The target was a carrier domain-containing protein from Chloroflexota, possibly just one domain of it: MDYRESLRNYIQNDLLANQAGVNIGYDDDLLLSGLLNSLSVMRLVSHIQEYYRIEVPVEDVIIENFATVQALADYLKQRGI

The starting binder was an antibody Fv: VH: QVQLVQSGAEVKKPGSSVKVSCKASGYNFENHFMHWVRQAPGQGLEWMGWIDPDLDVEQYNEKFKGRVTITADKSTSTAYMELSSLRSEDTAVYYCARLDEDGNYWGQGTTVTVSS VL: DIQMTQSPSSLSASVGDRVTITCKASQNIGNYLAWYQQKPGKAPKSLISSASNLQSGVPSRFSGSGSGTDFTLTISSLQPEDFATYFCQQRLLILGTFGQGTKVEIK

The two are predicted to dock like this:
Amino acid sequence: MDYRESLRNYIQNDLLANQAGVNIGYDDDLLLSGLLNSLSVMRLVSHIQEYYRIEVPVEDVIIENFATVQALADYLKQRGI
Amino acid sequence: QVQLVQSGAEVKKPGSSVKVSCKASGYNFENHFMHWVRQAPGQGLEWMGWIDPDLDVEQYNEKFKGRVTITADKSTSTAYMELSSLRSEDTAVYYCARLDEDGNYWGQGTTVTVSS
Amino acid sequence: DIQMTQSPSSLSASVGDRVTITCKASQNIGNYLAWYQQKPGKAPKSLISSASNLQSGVPSRFSGSGSGTDFTLTISSLQPEDFATYFCQQRLLILGTFGQGTKVEIK
């Protein structure tokens, strides 16, 4: 399953719904760019846990896993989803 | 106008449980996460976990190893934190807090004392 | 985990002094840093969000600067009511990791 499109759609259409014309690529920085605010980052983690039916251990909530759509997709693949 | 009002102080024996409430007002409760943070006497702030009241999803600091349960009641705009199997080390002030880009708001704190 | 290290752990200063407190993150957190003031027996009070954004009602003598891993809280002219402990917190990741605190004593 290609998680990238599912993740991009959620981030673009839900978390960034207030930003007209936003079109994020799979490798765009979501965190350090300031594109997502702190509430949006928390909502992203909550969404991943609910939608993909997994627990995201606190130790996995790191920049390497969450900085881009591609990184998130790789993380989900690593989790065997 | 945002207010977080916590339940009163508790004195507990080791091995028991405590449940602290945090009633929110002045904002849409579902739109913001609620954090729980504690502070032991003379110590720094220790994050315990959060809840997303909209999805009823939470995450916990692993230190508490399933002893903590965080819940929310949307109908009353109230968050709860329950800590079980209390130890003397759990003596602390417990805070609820709404911490996000729209503002940072703290409850007044609830002192929990665990003693024999 | 992102670790937050504050320095100094305590300091003494006179009314009117410029006070500087630093906070270091173990990895790049952009500008996702908050500063808090806590007086004895009170809940923390937010001072600064997003590294430099002064919160409503906070006196202009408080300022924050920095990005990445190194951050500074400055009190330009210390006042008697500024006796407190100051904490930083990283806000990039959901843990909300706090620094250990800096106690400011007025002498």

The site spanned a helical stretch of the target, from Ser38 to Ser46, and a largely hydrophobic flank that included Leu31, Leu32, Val58, Val61, Ile62 and Ile63. VH began mostly against the helix and VL mostly against the flank. Numbering is sequential along each chain; antibody residues are marked VH or VL, and unmarked residues belong to the target.

Nothing here was measured: the structures were predicted, and every effect on binding came from a computed interface score. Each variant was compared with the template, the best design up to that point.

## Variant 1: VH E58T

VH E58T, in CDR-H2, was superior by the score and became the template. VH Glu58 had only grazed Gln49, whereas the threonine variant made a backbone hydrogen bond to it. Because a backbone was involved, the benefit may have come from how the loop sat.

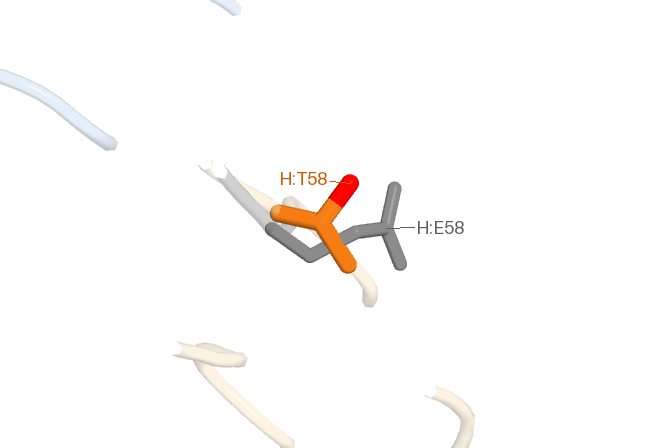
VH E58T, with no target residue near enough to draw; close-ups show old side chains in gray, new ones in orange and target residues in blue. Each close-up shows one of several predicted models, with close polar atoms joined by dashes; the description keeps to bonds found in a majority of the models.

## Variant 2: VH H35I/D52Q, VL R91E/L93I

Combining VH H35I/D52Q with VL R91E/L93I gave an inferior score. VL Glu91 gained a backbone hydrogen bond with Ser38, VL Ile93 added Val41, and VH Ile35 stayed marginal. However, VH Gln52 kept only its hydrogen bond to Ser46, losing the packing there, and VH Asn31 lost its backbone bond to Arg43. No single mutation could be blamed, and none was kept.

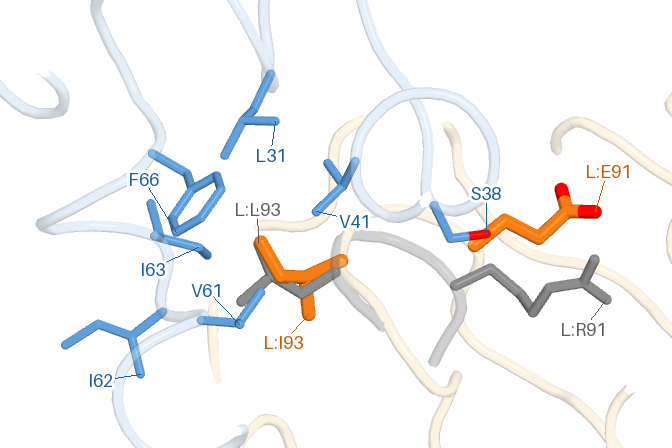
VL L93I and R91E near Ser38, Val41, Val61 and Ile62.

## Variant 3: VL I29A

The score was essentially unchanged by VL I29A, in CDR-L1, so the template stood. The isoleucine had merely brushed Leu32, and alanine made no steady contact. Nearby, gains by VL Tyr32 may have offset the packing that VL Leu92 lost on Leu32.

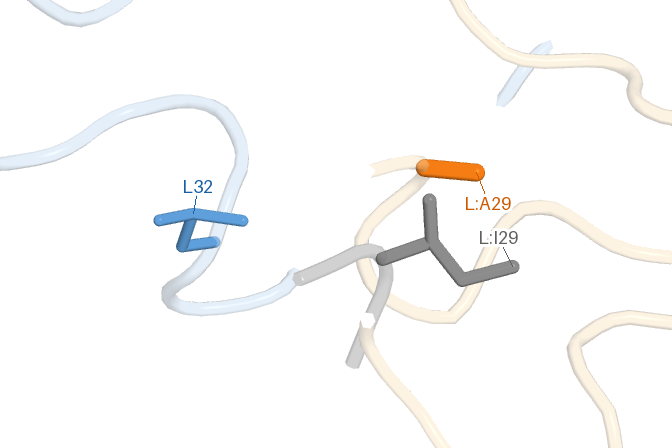
VL I29A beside Leu32.

## Variant 4: VH F33S, VL Y32F

VH F33S with VL Y32F was inferior by the score and was dropped. In CDR-H1, VH Phe33 had covered Leu39, Met42, Arg43 and Ser46; serine scarcely reached Leu39. VL Phe32 rested on Leu32 but lost the tyrosine's hydrogen bond to the Leu31 backbone. Either loss could have mattered.

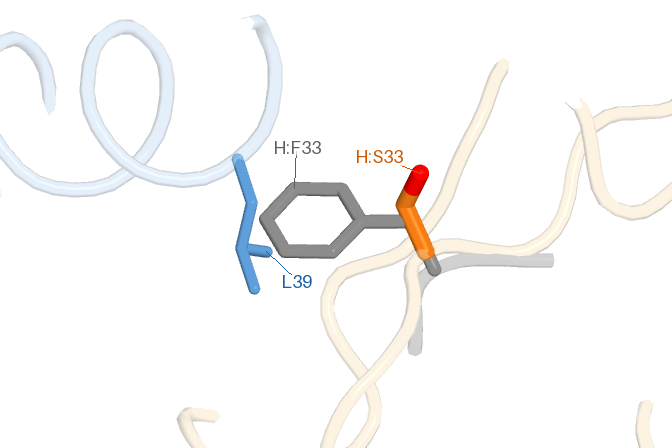
VH F33S near Leu39, with the old binder laid onto the new pose.

## Variant 5: VH E30T/Q59Y

The score rated VH E30T/Q59Y superior, and both mutations were carried forward. VH position 30 had no steady contact before or after. In CDR-H2, VH Gln59 had bonded to the Val56 backbone and touched Val58. Tyrosine lay against Val45, Gln49, Val56 and Val58 and hydrogen-bonded to the backbone from Val56 to Val58. A ring with a polar tip suited this mixed surface and was the likelier contributor, though it was not tested alone.

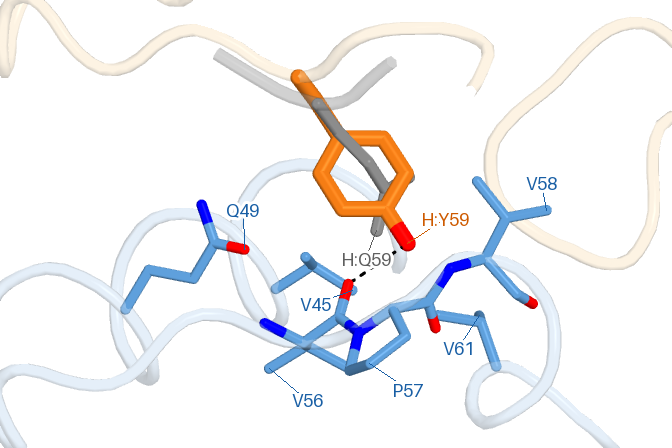
VH Q59Y among Val45, Gln49, Val56, Pro57 and Val58.

## Variant 6: VH F33G

VH F33G was far inferior by the score and was rejected. Glycine retained none of the ring's contacts along the helix, and the pose shifted. VH Trp50 traded Val45 and Ser46 for Leu39, and VH Asp52 formed a salt bridge with Arg43. On this template, the new contacts apparently could not make up for the ring.

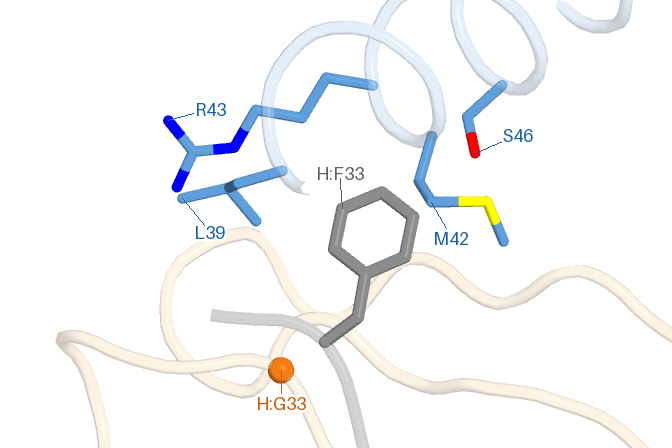
VH F33G facing Leu39, Met42, Arg43 and Ser46.

## Variant 7: VH V57L

Lengthening a CDR-H2 side chain with VH V57L proved inferior by the score, leaving the template in place. Leucine met Ser46 and Glu50 just as valine had, but VH Phe33, Trp50 and Asp52 all lost packing on Ser46. In this pose, the extra bulk may have held its neighbors off the helix.

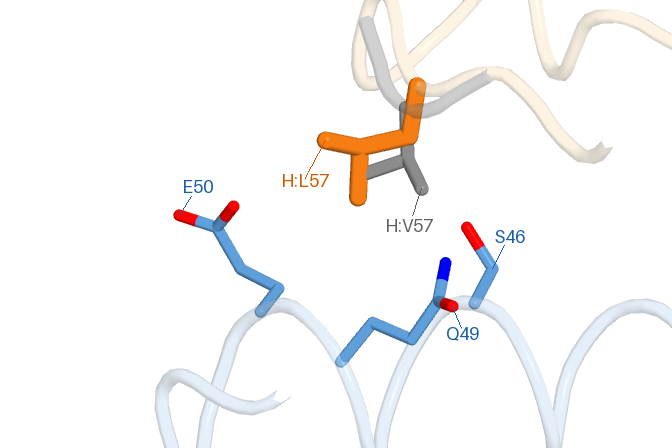
VH V57L near Ser46, Gln49 and Glu50.

## Variant 8: VL R91D

VL R91D, a charge reversal in CDR-L3, scored as inferior and was discarded. Both residues only skimmed Ser38, so direct contacts explained little. VH Glu101 exchanged a hydrogen bond to the Ser38 backbone for one to Asn37, and VL Leu92 lost Leu32, suggesting an indirect effect.

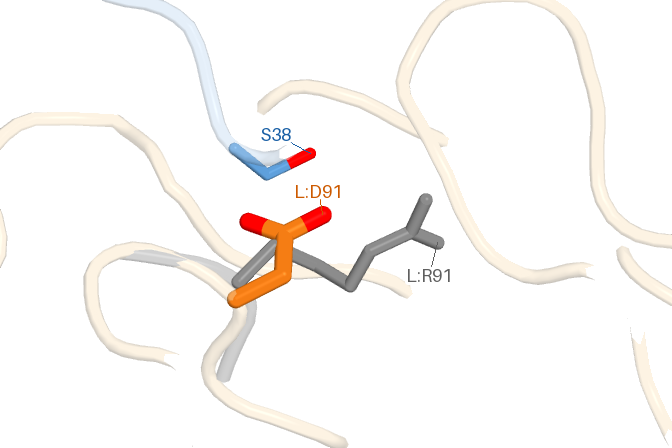
VL R91D beside Ser38.

## Variant 9: VL G96Y

With VL G96Y, the design was superior by the score and became the template. This CDR-L3 glycine had made no steady contact, while tyrosine reached the flexible, nonpolar side chain of Met42, a good partner for an aromatic ring. VH Tyr59 also gained a hydrogen bond to Gln49. These additions seemingly outweighed the packing lost at Val45 and Ser46.

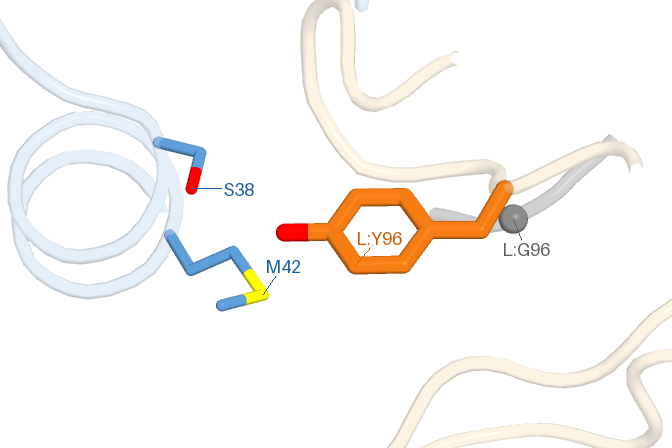
VL G96Y near Ser38 and Met42.

## Variant 10: VL L93Y

By the score, VL L93Y was inferior, and it was not kept. The CDR-L3 leucine had nestled against Leu31, Val61 and Ile62. Tyrosine held the latter two but exchanged Leu31 for Ile63. A large, flat ring may have fitted this aliphatic patch less well.

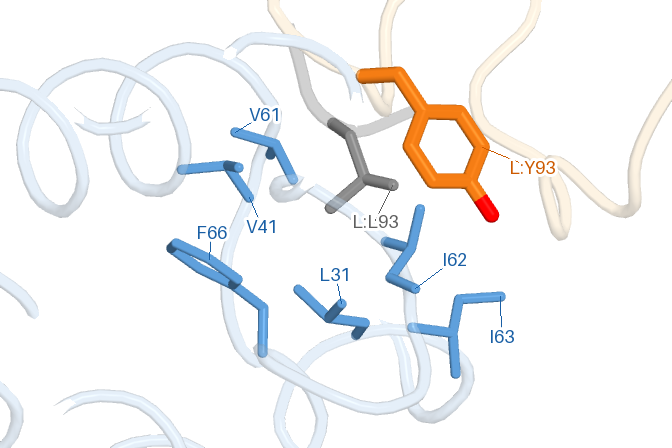
VL L93Y among Leu31, Val61, Ile62 and Ile63.

## Variant 11: VH F33G, VL G30L/Y32W/I94L

VH F33G together with VL G30L/Y32W/I94L was superior by the score, and all four entered the template. VL Leu30 covered Leu31, Leu32 and Ile63, where glycine had hardly touched Leu32. VL Trp32 kept the tyrosine's bond to the Leu31 backbone and packed against Leu36, though it lost the Leu36 backbone bond and the Ser38 contact. VL Leu94 gave up Val45 but added Val41 and Val58.

VH Gly33 again surrendered the ring's packing, and the pose shifted, bringing VH Trp50 onto Ser38 and Leu39. Since F33G alone had been so costly, broader hydrophobic coverage by VL plausibly supported the new pose, but individual contributions were not separated.

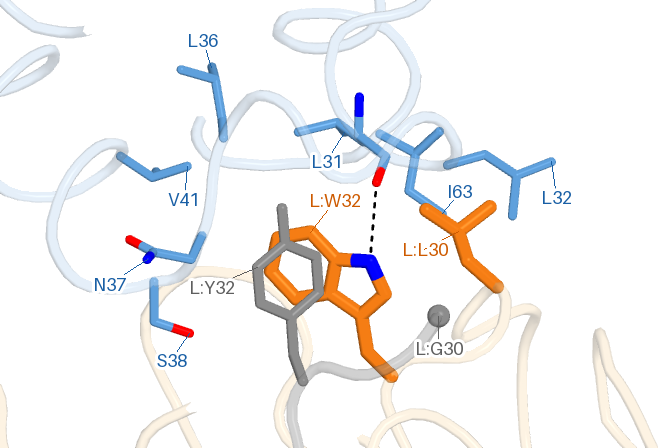
VL Y32W and G30L near Leu31, Leu32, Leu36, Asn37 and Ile63.

## Variant 12: VL W32F

VL W32F scored about level with the template, which was retained. Phenylalanine stayed on Leu31 but lost the backbone hydrogen bond and the contacts with Leu36 and Asn37. Those extras evidently counted for little here.

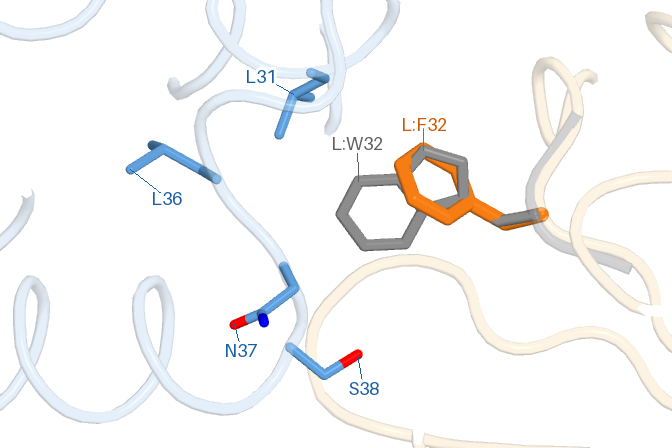
VL W32F near Leu31, Leu36, Asn37 and Ser38.

## Variant 13: VH V57L, VL L94I

Pairing VH V57L with VL L94I made no real difference to the score, and neither was adopted. VH Leu57 extended from Met42 to Arg43 and Ser46, while VL Ile94 lost Val58. Either the effects canceled or the shifted pose had more room for the leucine that had scored poorly before.

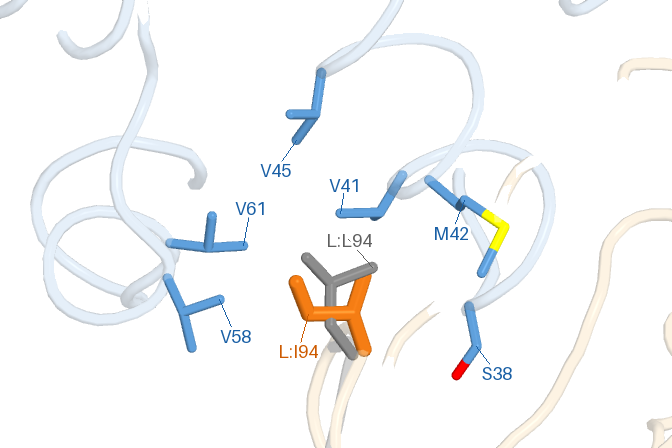
VL L94I among Val41, Met42, Val58 and Val61.

## Variant 14: VH N31D/D52N

VH N31D/D52N was comparable by the score, so the template remained. VH position 31 stayed at the fringe of Leu39. VH Asn52 preserved packing on Leu39 and Met42 but, being neutral, lost the salt bridge to Arg43. VH Asp54 took over that pairing, perhaps compensating.

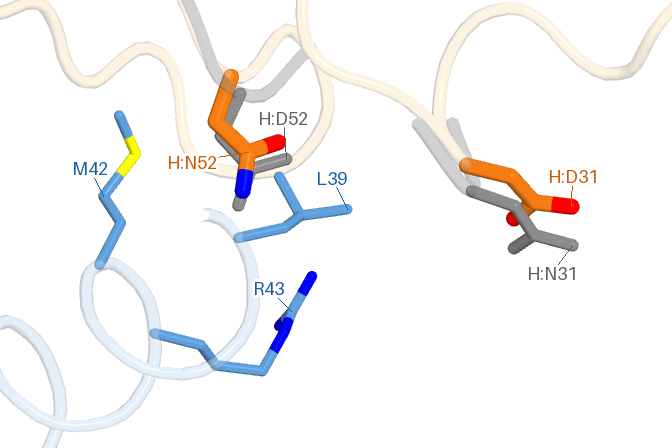
VH D52N and N31D near Leu39, Met42 and Arg43.

## Variant 15: VH H32Y, VL W32F

The score hardly moved for VH H32Y with VL W32F, and the template was unchanged. Histidine and tyrosine alike only grazed Leu39. VL Phe32 again held just Leu31, while VH Glu101 picked up Asn37. The smaller ring once more appeared sufficient.

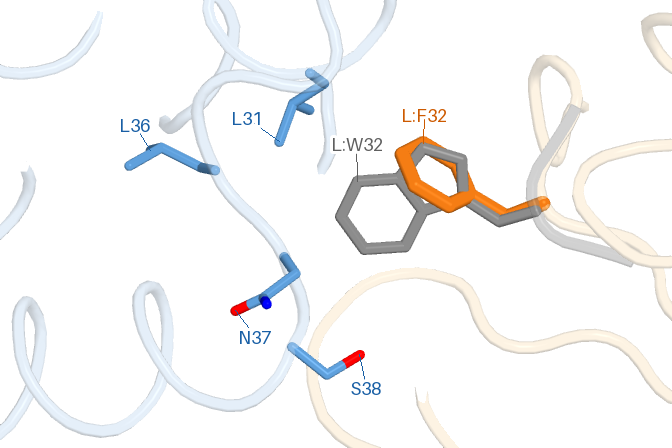
VL W32F with Leu31, Leu36, Asn37 and Ser38.

## Variant 16: VH T30E/D52Y, VL N28W/L30Y

VH T30E/D52Y plus VL N28W/L30Y scored on a par with the template and did not replace it. VL Tyr30 kept the leucine's contacts and added a hydrogen bond to Asp29, but VL Trp28 loosened the contact with Ile63. VH Glu30 lost threonine's backbone bond to Arg43, and VH Tyr52 replaced the Arg43 salt bridge with packing. Gains and losses may have balanced.

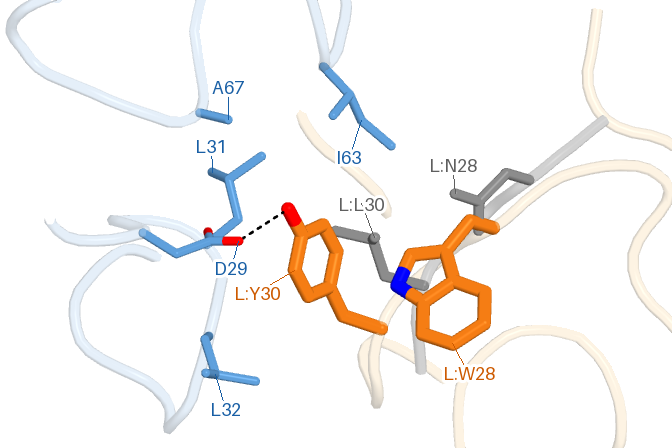
VL L30Y and N28W near Asp29, Leu31, Leu32 and Ile63.

## Variant 17: VH D54S, VL L93W

VH D54S with VL L93W came out inferior by the score and was set aside. VH position 54 had little contact with Arg43 either way. VL Trp93 reached Ile63 but lost the leucine's Val41 packing and backbone bond to Ser38, and VL Leu94 slipped off Val58. As with tyrosine, the ring seemed a poor fit, although removing a negative charge near Arg43 could also have contributed.

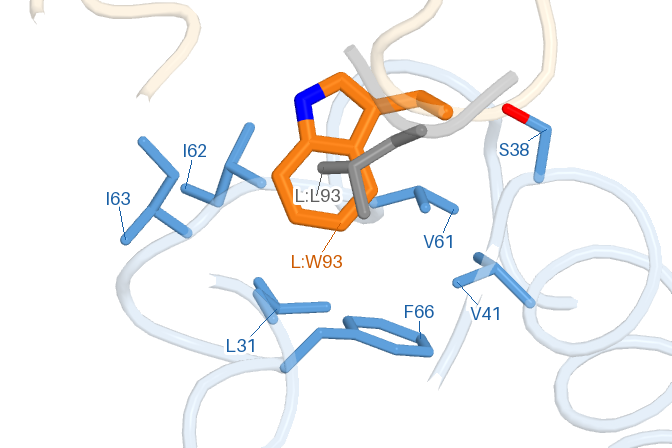
VL L93W near Ser38, Val41, Val61, Ile62 and Ile63.

## What the predictions favored

The best design was variant 11, carrying VH E30T/F33G/E58T/Q59Y and VL G30L/Y32W/I94L/G96Y. It was far superior to the start by the score, and its interface was predicted with confidence.

Its sequence was: VH: QVQLVQSGAEVKKPGSSVKVSCKASGYNFTNHGMHWVRQAPGQGLEWMGWIDPDLDVTYYNEKFKGRVTITADKSTSTAYMELSSLRSEDTAVYYCARLDEDGNYWGQGTTVTVSS VL: DIQMTQSPSSLSASVGDRVTITCKASQNILNWLAWYQQKPGKAPKSLISSASNLQSGVPSRFSGSGSGTDFTLTISSLQPEDFATYFCQQRLLLLYTFGQGTKVEIK

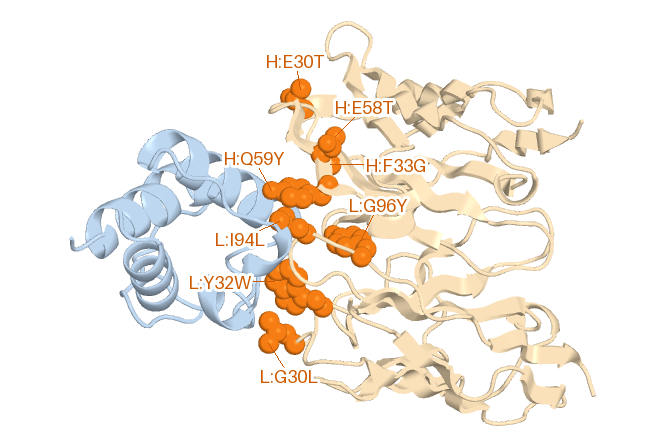
The final complex, with the target pale blue, the binder pale orange and side chains that differ from the start as orange spheres.

The predictions favored broad hydrophobic coverage of the target's flank. Leucines at VL 92 to 95 covered Leu31, Val41, Val58 and Val61 to Ile63. VL 30 accepted leucine or tyrosine against Leu31 and Leu32, and VL 32 accepted tryptophan or phenylalanine on Leu31.

Along the helix, they favored aromatic side chains: VH Trp50 over Ser38, Leu39 and Met42, VH Tyr59 between Met42 and Val58, and VL Tyr96, which ended up packed against and hydrogen-bonded to Ser38. VH Asp52 paired with Arg43, although that particular salt bridge appeared replaceable.

They disfavored acidic residues at VL 91 and replacements for VL Leu93, especially large rings. Shrinking VH Phe33 was also disfavored unless it came with the VL mutations that broadened coverage of the flank.